An aspartate exposed on a helix marked this site on the target, a Type I restriction enzyme HsdR N-terminal domain-containing protein from Bacteroidota. In the starting design, an 88-residue minibinder, the backbone at the beginning of the first helix hydrogen-bonded to that aspartate. However reasonable they look, the structures and binding effects described here were all computed, and none was measured.

Target sequence: MQKLNLPEYGFRVKVNPAGRFVLDIFRRKYVLFTPEEEVRQRFAWFLAREMGYPASLMMTEQSLKLNEMTWRCDILVHKPAGFPAVLVECKAPGVRITRETFDQVARYNLVFRVRYLMVTNGLSHYCCRVDFGLQKVVFLEEIPSYDSLE

Starting binder sequence: LLFLIIFEIMYGGIGGSEEESERVYKELQDPLKNEPEDVKIFLELVKTNPELYKEAVSAIEKQIKKLPEGNKLRKVLEELLKMVKESQ

Structure prediction before any mutation:
Amino acid sequence: MQKLNLPEYGFRVKVNPAGRFVLDIFRRKYVLFTPEEEVRQRFAWFLAREMGYPASLMMTEQSLKLNEMTWRCDILVHKPAGFPAVLVECKAPGVRITRETFDQVARYNLVFRVRYLMVTNGLSHYCCRVDFGLQKVVFLEEIPSYDSLE
Amino acid sequence: LLFLIIFEIMYGGIGGSEEESERVYKELQDPLKNEPEDVKIFLELVKTNPELYKEAVSAIEKQIKKLPEGNKLRKVLEELLKMVKESQ
Repeated sequence: MQKLNLPEYGFRVKVNPAGRFVLDIFRRKYVLFTPEEEVRQRFAWFLAREMGYPASLMMTEQSLKLNEMTWRCDILVHKPAGFPAVLVECKAPGVRITRETFDQVARYNLVFRVRYLMVTNGLSHYCCRVDFGLQKVVFLEEIPSYDSLE
Repeated sequence: LLFLIIFEIMYGGIGGSEEESERVYKELQDPLKNEPEDVKIFLELVKTNPELYKEAVSAIEKQIKKLPEGNKLRKVLEELLKMVKESQ
């Protein structure tokens, strides 16, 4: 297990012959505990515990049908009014964050039109803010707190 | 790579310098030529999302107006605009 740039949280882990599983509190079920899943779980908990994101407004592995394609958002965060505000793409720590990573997020955002896009591999975390009115994209120095989201 | 450059065209603002124009030209031309499945996905998205269609047409036309006739980027943008409009 590669050391992540995220706090360790007390995850519930279950082991059986099929593998290691972690309790995903957002989906309320055990899921296979892969390196990418660890990043997803730690980052979701980081947002909730450290940055003030309400867990009840967060979803992991949310599926979206786009014509004949199914897409899965790693973490989706809503505002209290119920509209989507943040899309997060999670990668395993061994995966380098590249233009292709951001290309995937950009594709999804053509449909979702959220103001905040995030990408993480558990070692490096990136966030940009999209201002649709001014047609500007601003890369932020750090992950924003929930209260600072516009 | 197509979706990143489309995103920049629509929301990121393209700088006015010749260097920026050449970068955008290369980054748009390449996926239009070499990533036909991504082009197909984009065109289907604009076909099924009227708000996206409207914004894409507006953004592309805005960029075209900023460029002189004969400009390489302008020609590729005109081709993209034609593809978007014909997807209806």

The aspartate was the target's Asp103. Around it, binder Leu4 lay against target Arg99 and Phe102, while binder Phe3 covered target Ala106, Arg107 and Leu110. Farther along helix 1, Phe7 sat in a hydrophobic patch formed by target Ala106, Leu117, Val130 and Val137. Salt bridges joined binder Glu27 to target Arg99 and binder Glu55 to target Arg113. Each trial was made on the best design so far, called the reference, and compared with it.

In trial 1, the binder substitution Tyr11→Phe left predicted affinity about the same. The tyrosine had hydrogen-bonded to target Arg113. Phenylalanine rested against that arginine instead, keeping the contact with target Phe132 and the backbone hydrogen bond to target Lys136. The hydroxyl therefore seemed dispensable, and the starting design remained the reference.

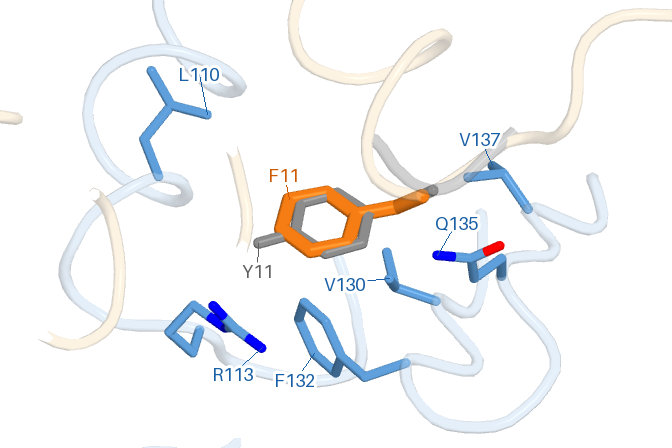
Tyr11→Phe near target Arg113, Val130 and Phe132, with the old side chain gray, the new one orange and target residues blue. Throughout, dashed lines are the polar contacts of just the one model drawn; the text follows the consensus of the predictions, so the two can differ.

Trial 2, Thr48→Glu, made no appreciable difference to predicted binding and was not kept. Both side chains leaned from helix 3 onto Asn67 in a target loop, and the added negative charge found no new partner.

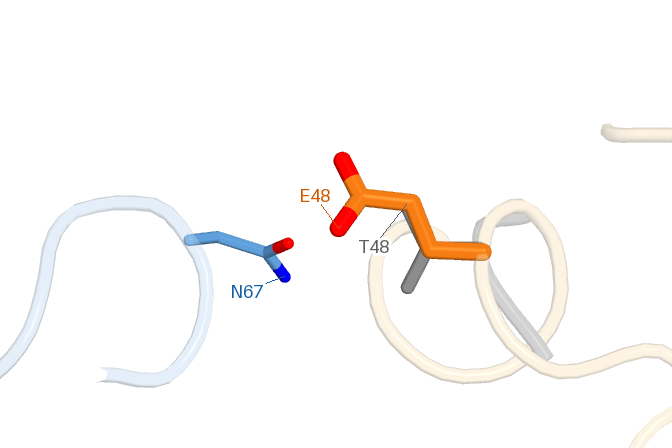
Thr48→Glu beside target Asn67.

With Tyr11→Leu + Gly13→Met, trial 3 was predicted to bind about as tightly as the reference. Leu11 touched target Val130 and Phe132 but lacked the tyrosine's hydrogen bonds. In the following loop, Met13 spread over target Gln135, Lys136 and Val137, where glycine had only grazed Gln135. Elsewhere, binder Ile41 reached target Trp71, binder Phe7 left target Ala106, and binder Met10 lost its backbone hydrogen bond to target Gln135. Gains and losses may have cancelled, and neither substitution was retained.

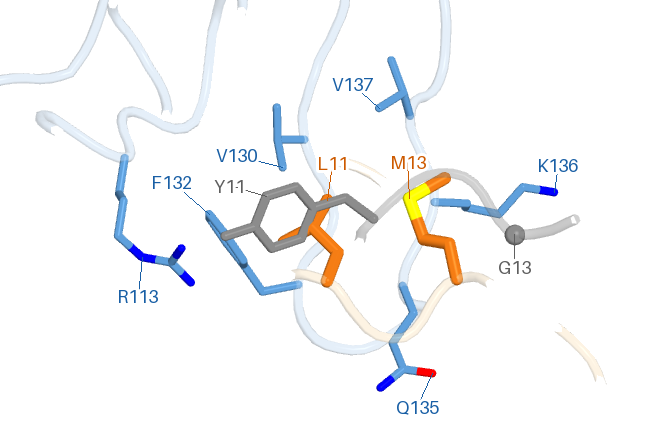
Tyr11→Leu + Gly13→Met with target Arg113, Val130, Phe132 and Gln135 to Val137.

Met10→Asp, in trial 4, was predicted to weaken binding greatly. Met10 had bonded to target Gln135 through its backbone, which aspartate could in principle also do, but the variant could not be placed reliably on the target. A short, charged side chain may have destabilized helix 1 or been costly near a hydrophobic surface. Methionine stayed.

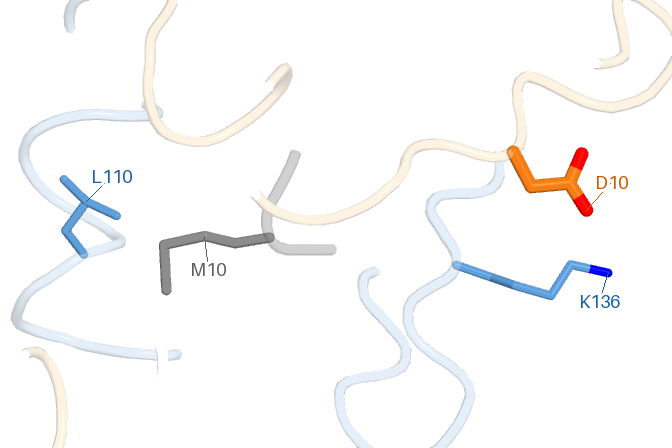
Met10→Asp, overlaid on the reference's pose, with target Leu110 and Lys136.

Trial 5 introduced Leu4→Tyr, and predicted affinity was higher. Tyrosine met the same target residues as leucine, Arg99, Phe102 and Asp103, and preserved the backbone bond to Asp103. The differences lay elsewhere: binder Tyr11 gained packing against target Lys136 and a backbone hydrogen bond with target Val137, binder Leu45 replaced Phe42 on target Leu110, and binder Met10 lost its bond to target Gln135. The larger ring may have adjusted how the whole binder sat. This design became the reference.

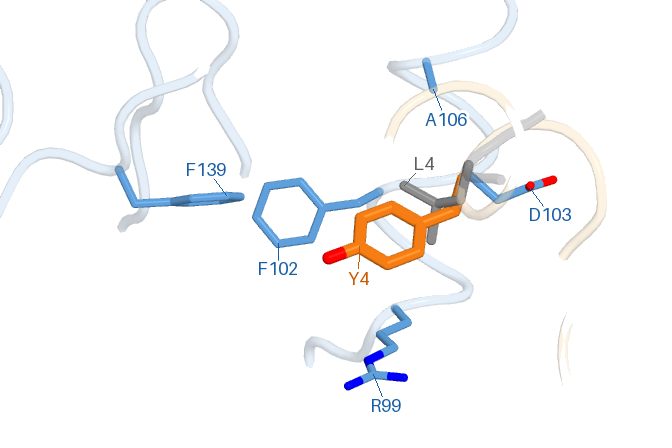
Leu4→Tyr among target Arg99, Phe102, Asp103 and Phe139.

The design in trial 6, Leu1→Phe + Tyr4→Gln, was expected to be a much weaker binder. Leu1 had rested on target Glu100, and Tyr4 on target Arg99, Phe102 and Asp103, whereas the variant had no dependable bound arrangement. Polar glutamine was plausibly a poor partner for Phe102, but its effect could not be separated from that of Phe1. Both were dropped.

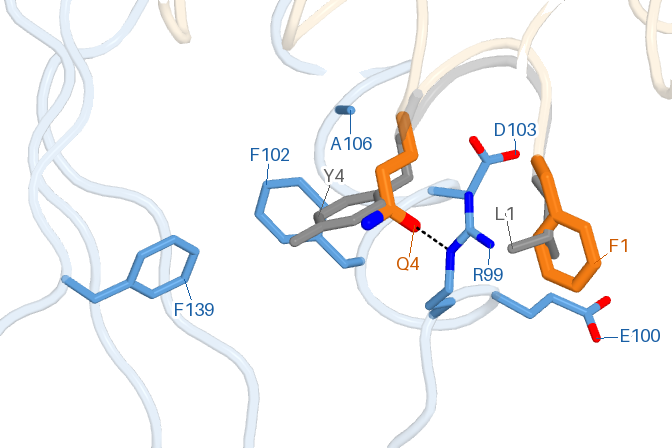
Leu1→Phe + Tyr4→Gln with target Arg99, Glu100, Phe102 and Asp103.

For Glu27→Gln + Phe42→His in trial 7, predicted affinity was far lower, and the reference stood. Glu27 had formed a salt bridge from helix 2 to target Arg99, and Phe42 on helix 3 had only brushed target Leu110. The variant's position on the target was uncertain. Removing the charge could have been responsible, as could a disturbance of the binder's own packing by the more polar histidine.

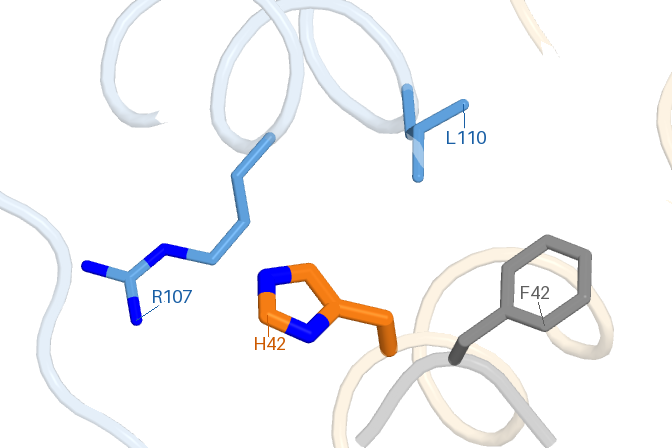
Phe42→His, overlaid on the reference's pose, near target Arg107 and Leu110.

Trial 8, Leu2→Ala, was predicted to bind far more weakly and was set aside. Leu2 had engaged the target only through a backbone hydrogen bond to Asp103, so the contacts did not explain why alanine gave no trustworthy complex. Perhaps a bulky side chain helped hold the start of helix 1 in place.

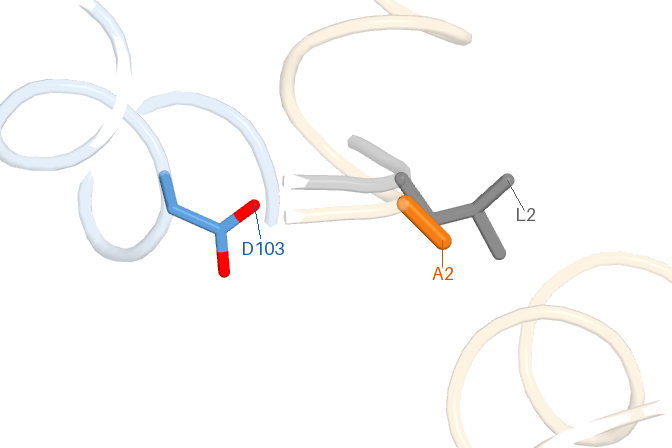
Leu2→Ala next to target Asp103.

Trial 9, Leu2→Phe, was predicted to strengthen binding. Phenylalanine made the same backbone bond to target Asp103 and added no contact. Together with the alanine result, this suggested that hydrophobic bulk here helped indirectly, possibly by steadying the binder's fold. Phe2 joined Tyr4 in the new reference.

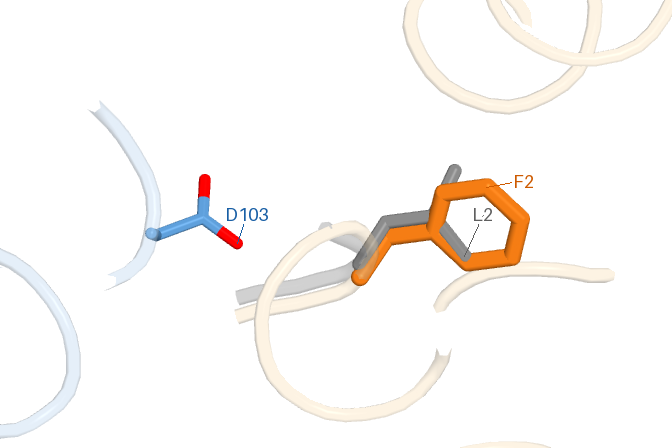
Leu2→Phe next to target Asp103.

Predicted affinity hardly moved with Gly15→Ser in trial 10. Neither residue made lasting contact with the target from the loop after helix 1, which apparently tolerated a small side chain. The reference kept glycine.

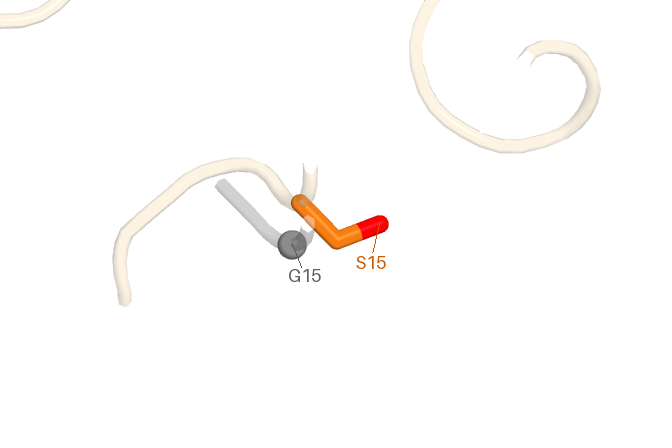
Gly15→Ser, with no target residue near enough to be shown.

In trial 11, Gln63→Met gave a design expected to bind about as well as the reference, and it was not adopted. This helix 4 position had no persistent target contact before or after. New interactions did appear elsewhere, a salt bridge from binder Glu8 to target Arg99 and contacts from binder Met10 and Glu55 to target Gln135, but they brought no clear predicted benefit.

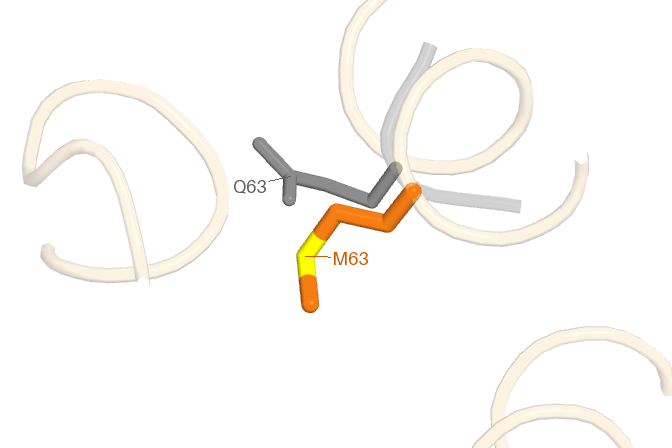
Gln63→Met, with no target residue within drawing distance.

Glu44→Val, in trial 12, left predicted binding essentially unchanged. Glutamate and valine each just skimmed target Asn67, so charge and shape seemed to matter little at this edge of the interface. Glu44 remained on helix 3.

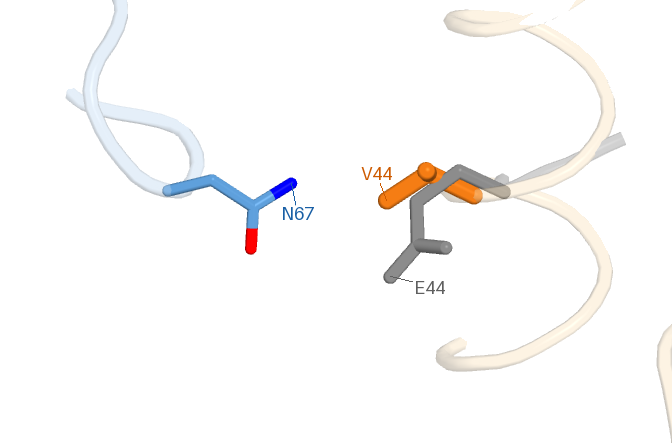
Glu44→Val beside target Asn67.

Trial 13 combined Phe7→Ser + Ile41→His and was predicted to weaken binding sharply. Phe7 had occupied the patch of target Ala106, Leu117, Val130 and Val137, while Ile41 had made only glancing contact with target Arg107. No reliable placement emerged for the variant, which was discarded. A small polar serine would suit that patch poorly, although the pairing left each substitution's share unknown.

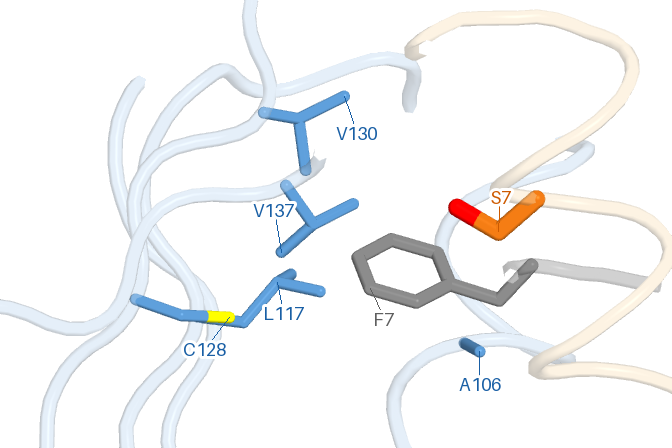
Phe7→Ser facing target Ala106, Leu117, Cys128, Val130 and Val137.

With Ile5→Leu, predicted affinity in trial 14 was much the same as before, and the reference did not change. Isoleucine had scarcely reached target Arg99, and leucine held no regular contact at all, suggesting that the marginal touch had been worth little.

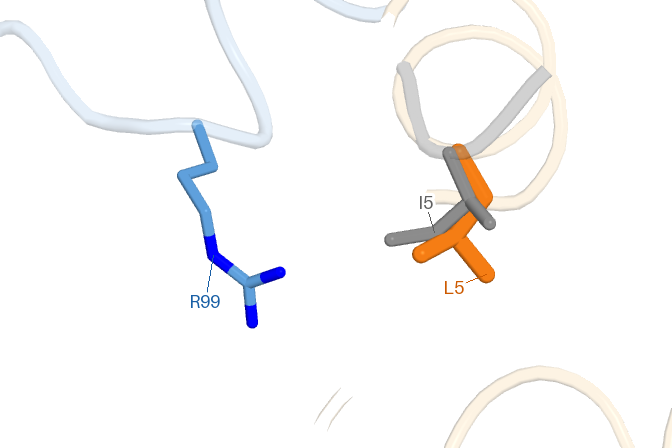
Ile5→Leu near target Arg99.

Phe7→Leu made the design in trial 15 a far weaker binder by prediction. Leucine still touched target Ala106 and Val130 but no longer reached Leu117 or Val137. Binder Tyr4 also lost its packing on target Asp103, and binder Tyr11 its packing on target Gln135 and Lys136, although binder Phe42 regained target Leu110. Hydrophobicity alone appeared insufficient without the ring's reach, and Phe7 was retained.

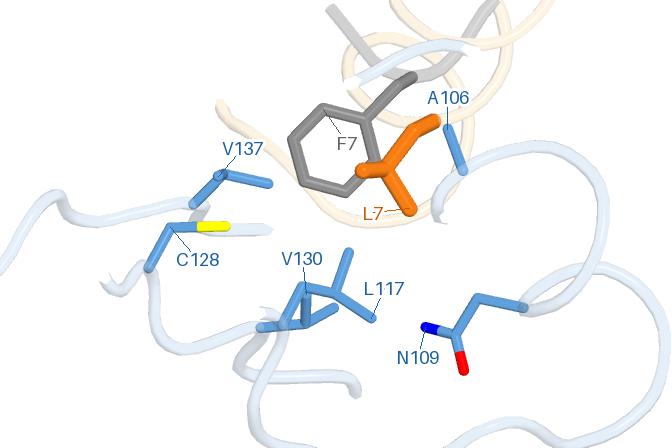
Phe7→Leu among target Ala106, Leu117, Val130 and Val137.

Trial 16, Phe7→Ile, was also predicted to bind much more weakly and was rejected. Of the target's patch, isoleucine reached only Ala106. Binder Tyr11 exchanged its packing on target Gln135 and Lys136 and its backbone bond with Val137 for hydrogen bonds to target Arg113 and Lys136, and binder Gly13 bonded to the backbone of target Gln135. These polar contacts apparently could not make up for an underfilled hydrophobic patch.

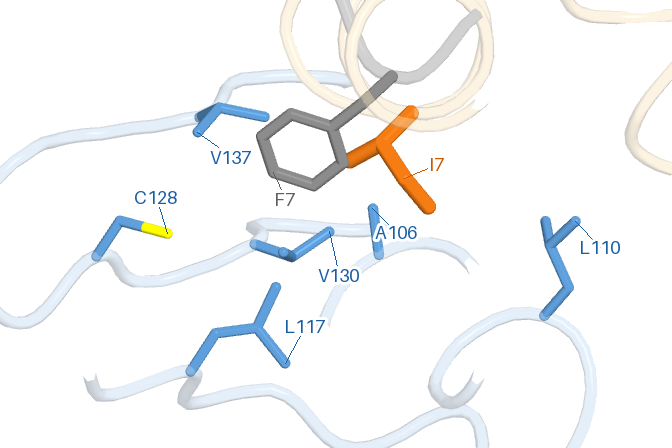
Phe7→Ile among target Ala106, Leu110, Leu117, Val130 and Val137.

In trial 17, the design with Leu1→Met + Tyr4→Leu was predicted to bind more tightly and became the reference. Met1 lay against target Arg99, where leucine had touched both Arg99 and Glu100, and Leu4 kept all the tyrosine's contacts. Binder Glu8 gained a salt bridge to target Arg99, while binder Ile41 and Phe42 settled onto target Trp71 and Leu110, respectively. Because tyrosine had outperformed leucine in trial 5, either Met1 outweighed the reversal or the preference at position 4 depended on its neighbours. No variant distinguished these possibilities.

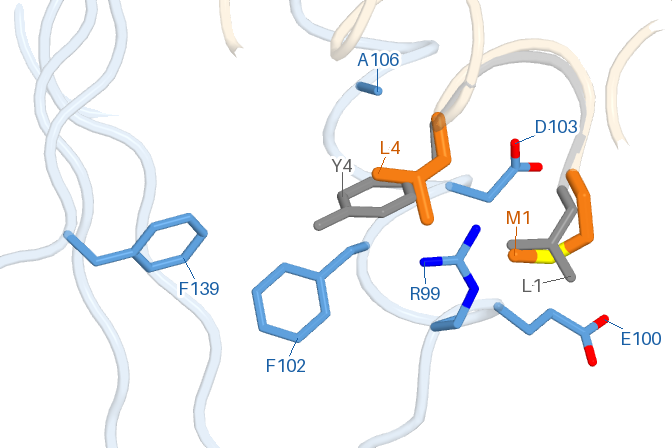
Leu1→Met + Tyr4→Leu with target Arg99, Glu100, Phe102 and Asp103.

The design from trial 17 was the best overall, with a confidently modelled interface and a predicted affinity far higher than at the start. Since position 4 had returned to leucine, it differed from the starting binder only by Leu1→Met + Leu2→Phe.

Final binder sequence: MFFLIIFEIMYGGIGGSEEESERVYKELQDPLKNEPEDVKIFLELVKTNPELYKEAVSAIEKQIKKLPEGNKLRKVLEELLKMVKESQ

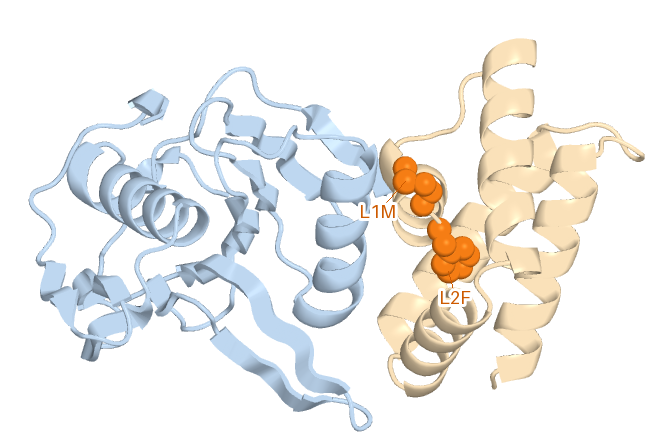
The whole final complex, with the target pale blue, the binder pale orange and side chains that differ from the start as orange spheres.

The predictions favored a binder whose first helix carried the interface, with the backbone of positions 2 to 4 directed at target Asp103. The first turn of a helix has unpaired amide groups, which are natural partners for a carboxylate. Large hydrophobic side chains surrounded that anchor: phenylalanine ahead of leucine at position 2, Phe3 against target Ala106, Arg107 and Leu110, and leucine or tyrosine at position 4 against target Phe102. Methionine at position 1 was favored in combination with Leu4. The clearest preference was for phenylalanine at position 7, spanning target Ala106, Leu117, Val130 and Val137.

Around this core, the best model placed hydrophobic binder residues 41, 42, 45 and 52 over target Met69, Trp71, Leu110 and Val111, with binder Glu8 and Glu27 opposite target Arg99 and binder Glu55 opposite target Arg113. Binder position 11 accepted either tyrosine or phenylalanine, and positions 5, 15, 44, 48 and 63 were indifferent to the substitutions tried. The predictions argued against a smaller aliphatic residue at position 7, alanine at position 2 and aspartate at position 10. They also disfavored the pairs that included Gln4, Ser7 or the loss of Glu27's charge, although those substitutions were never tried alone.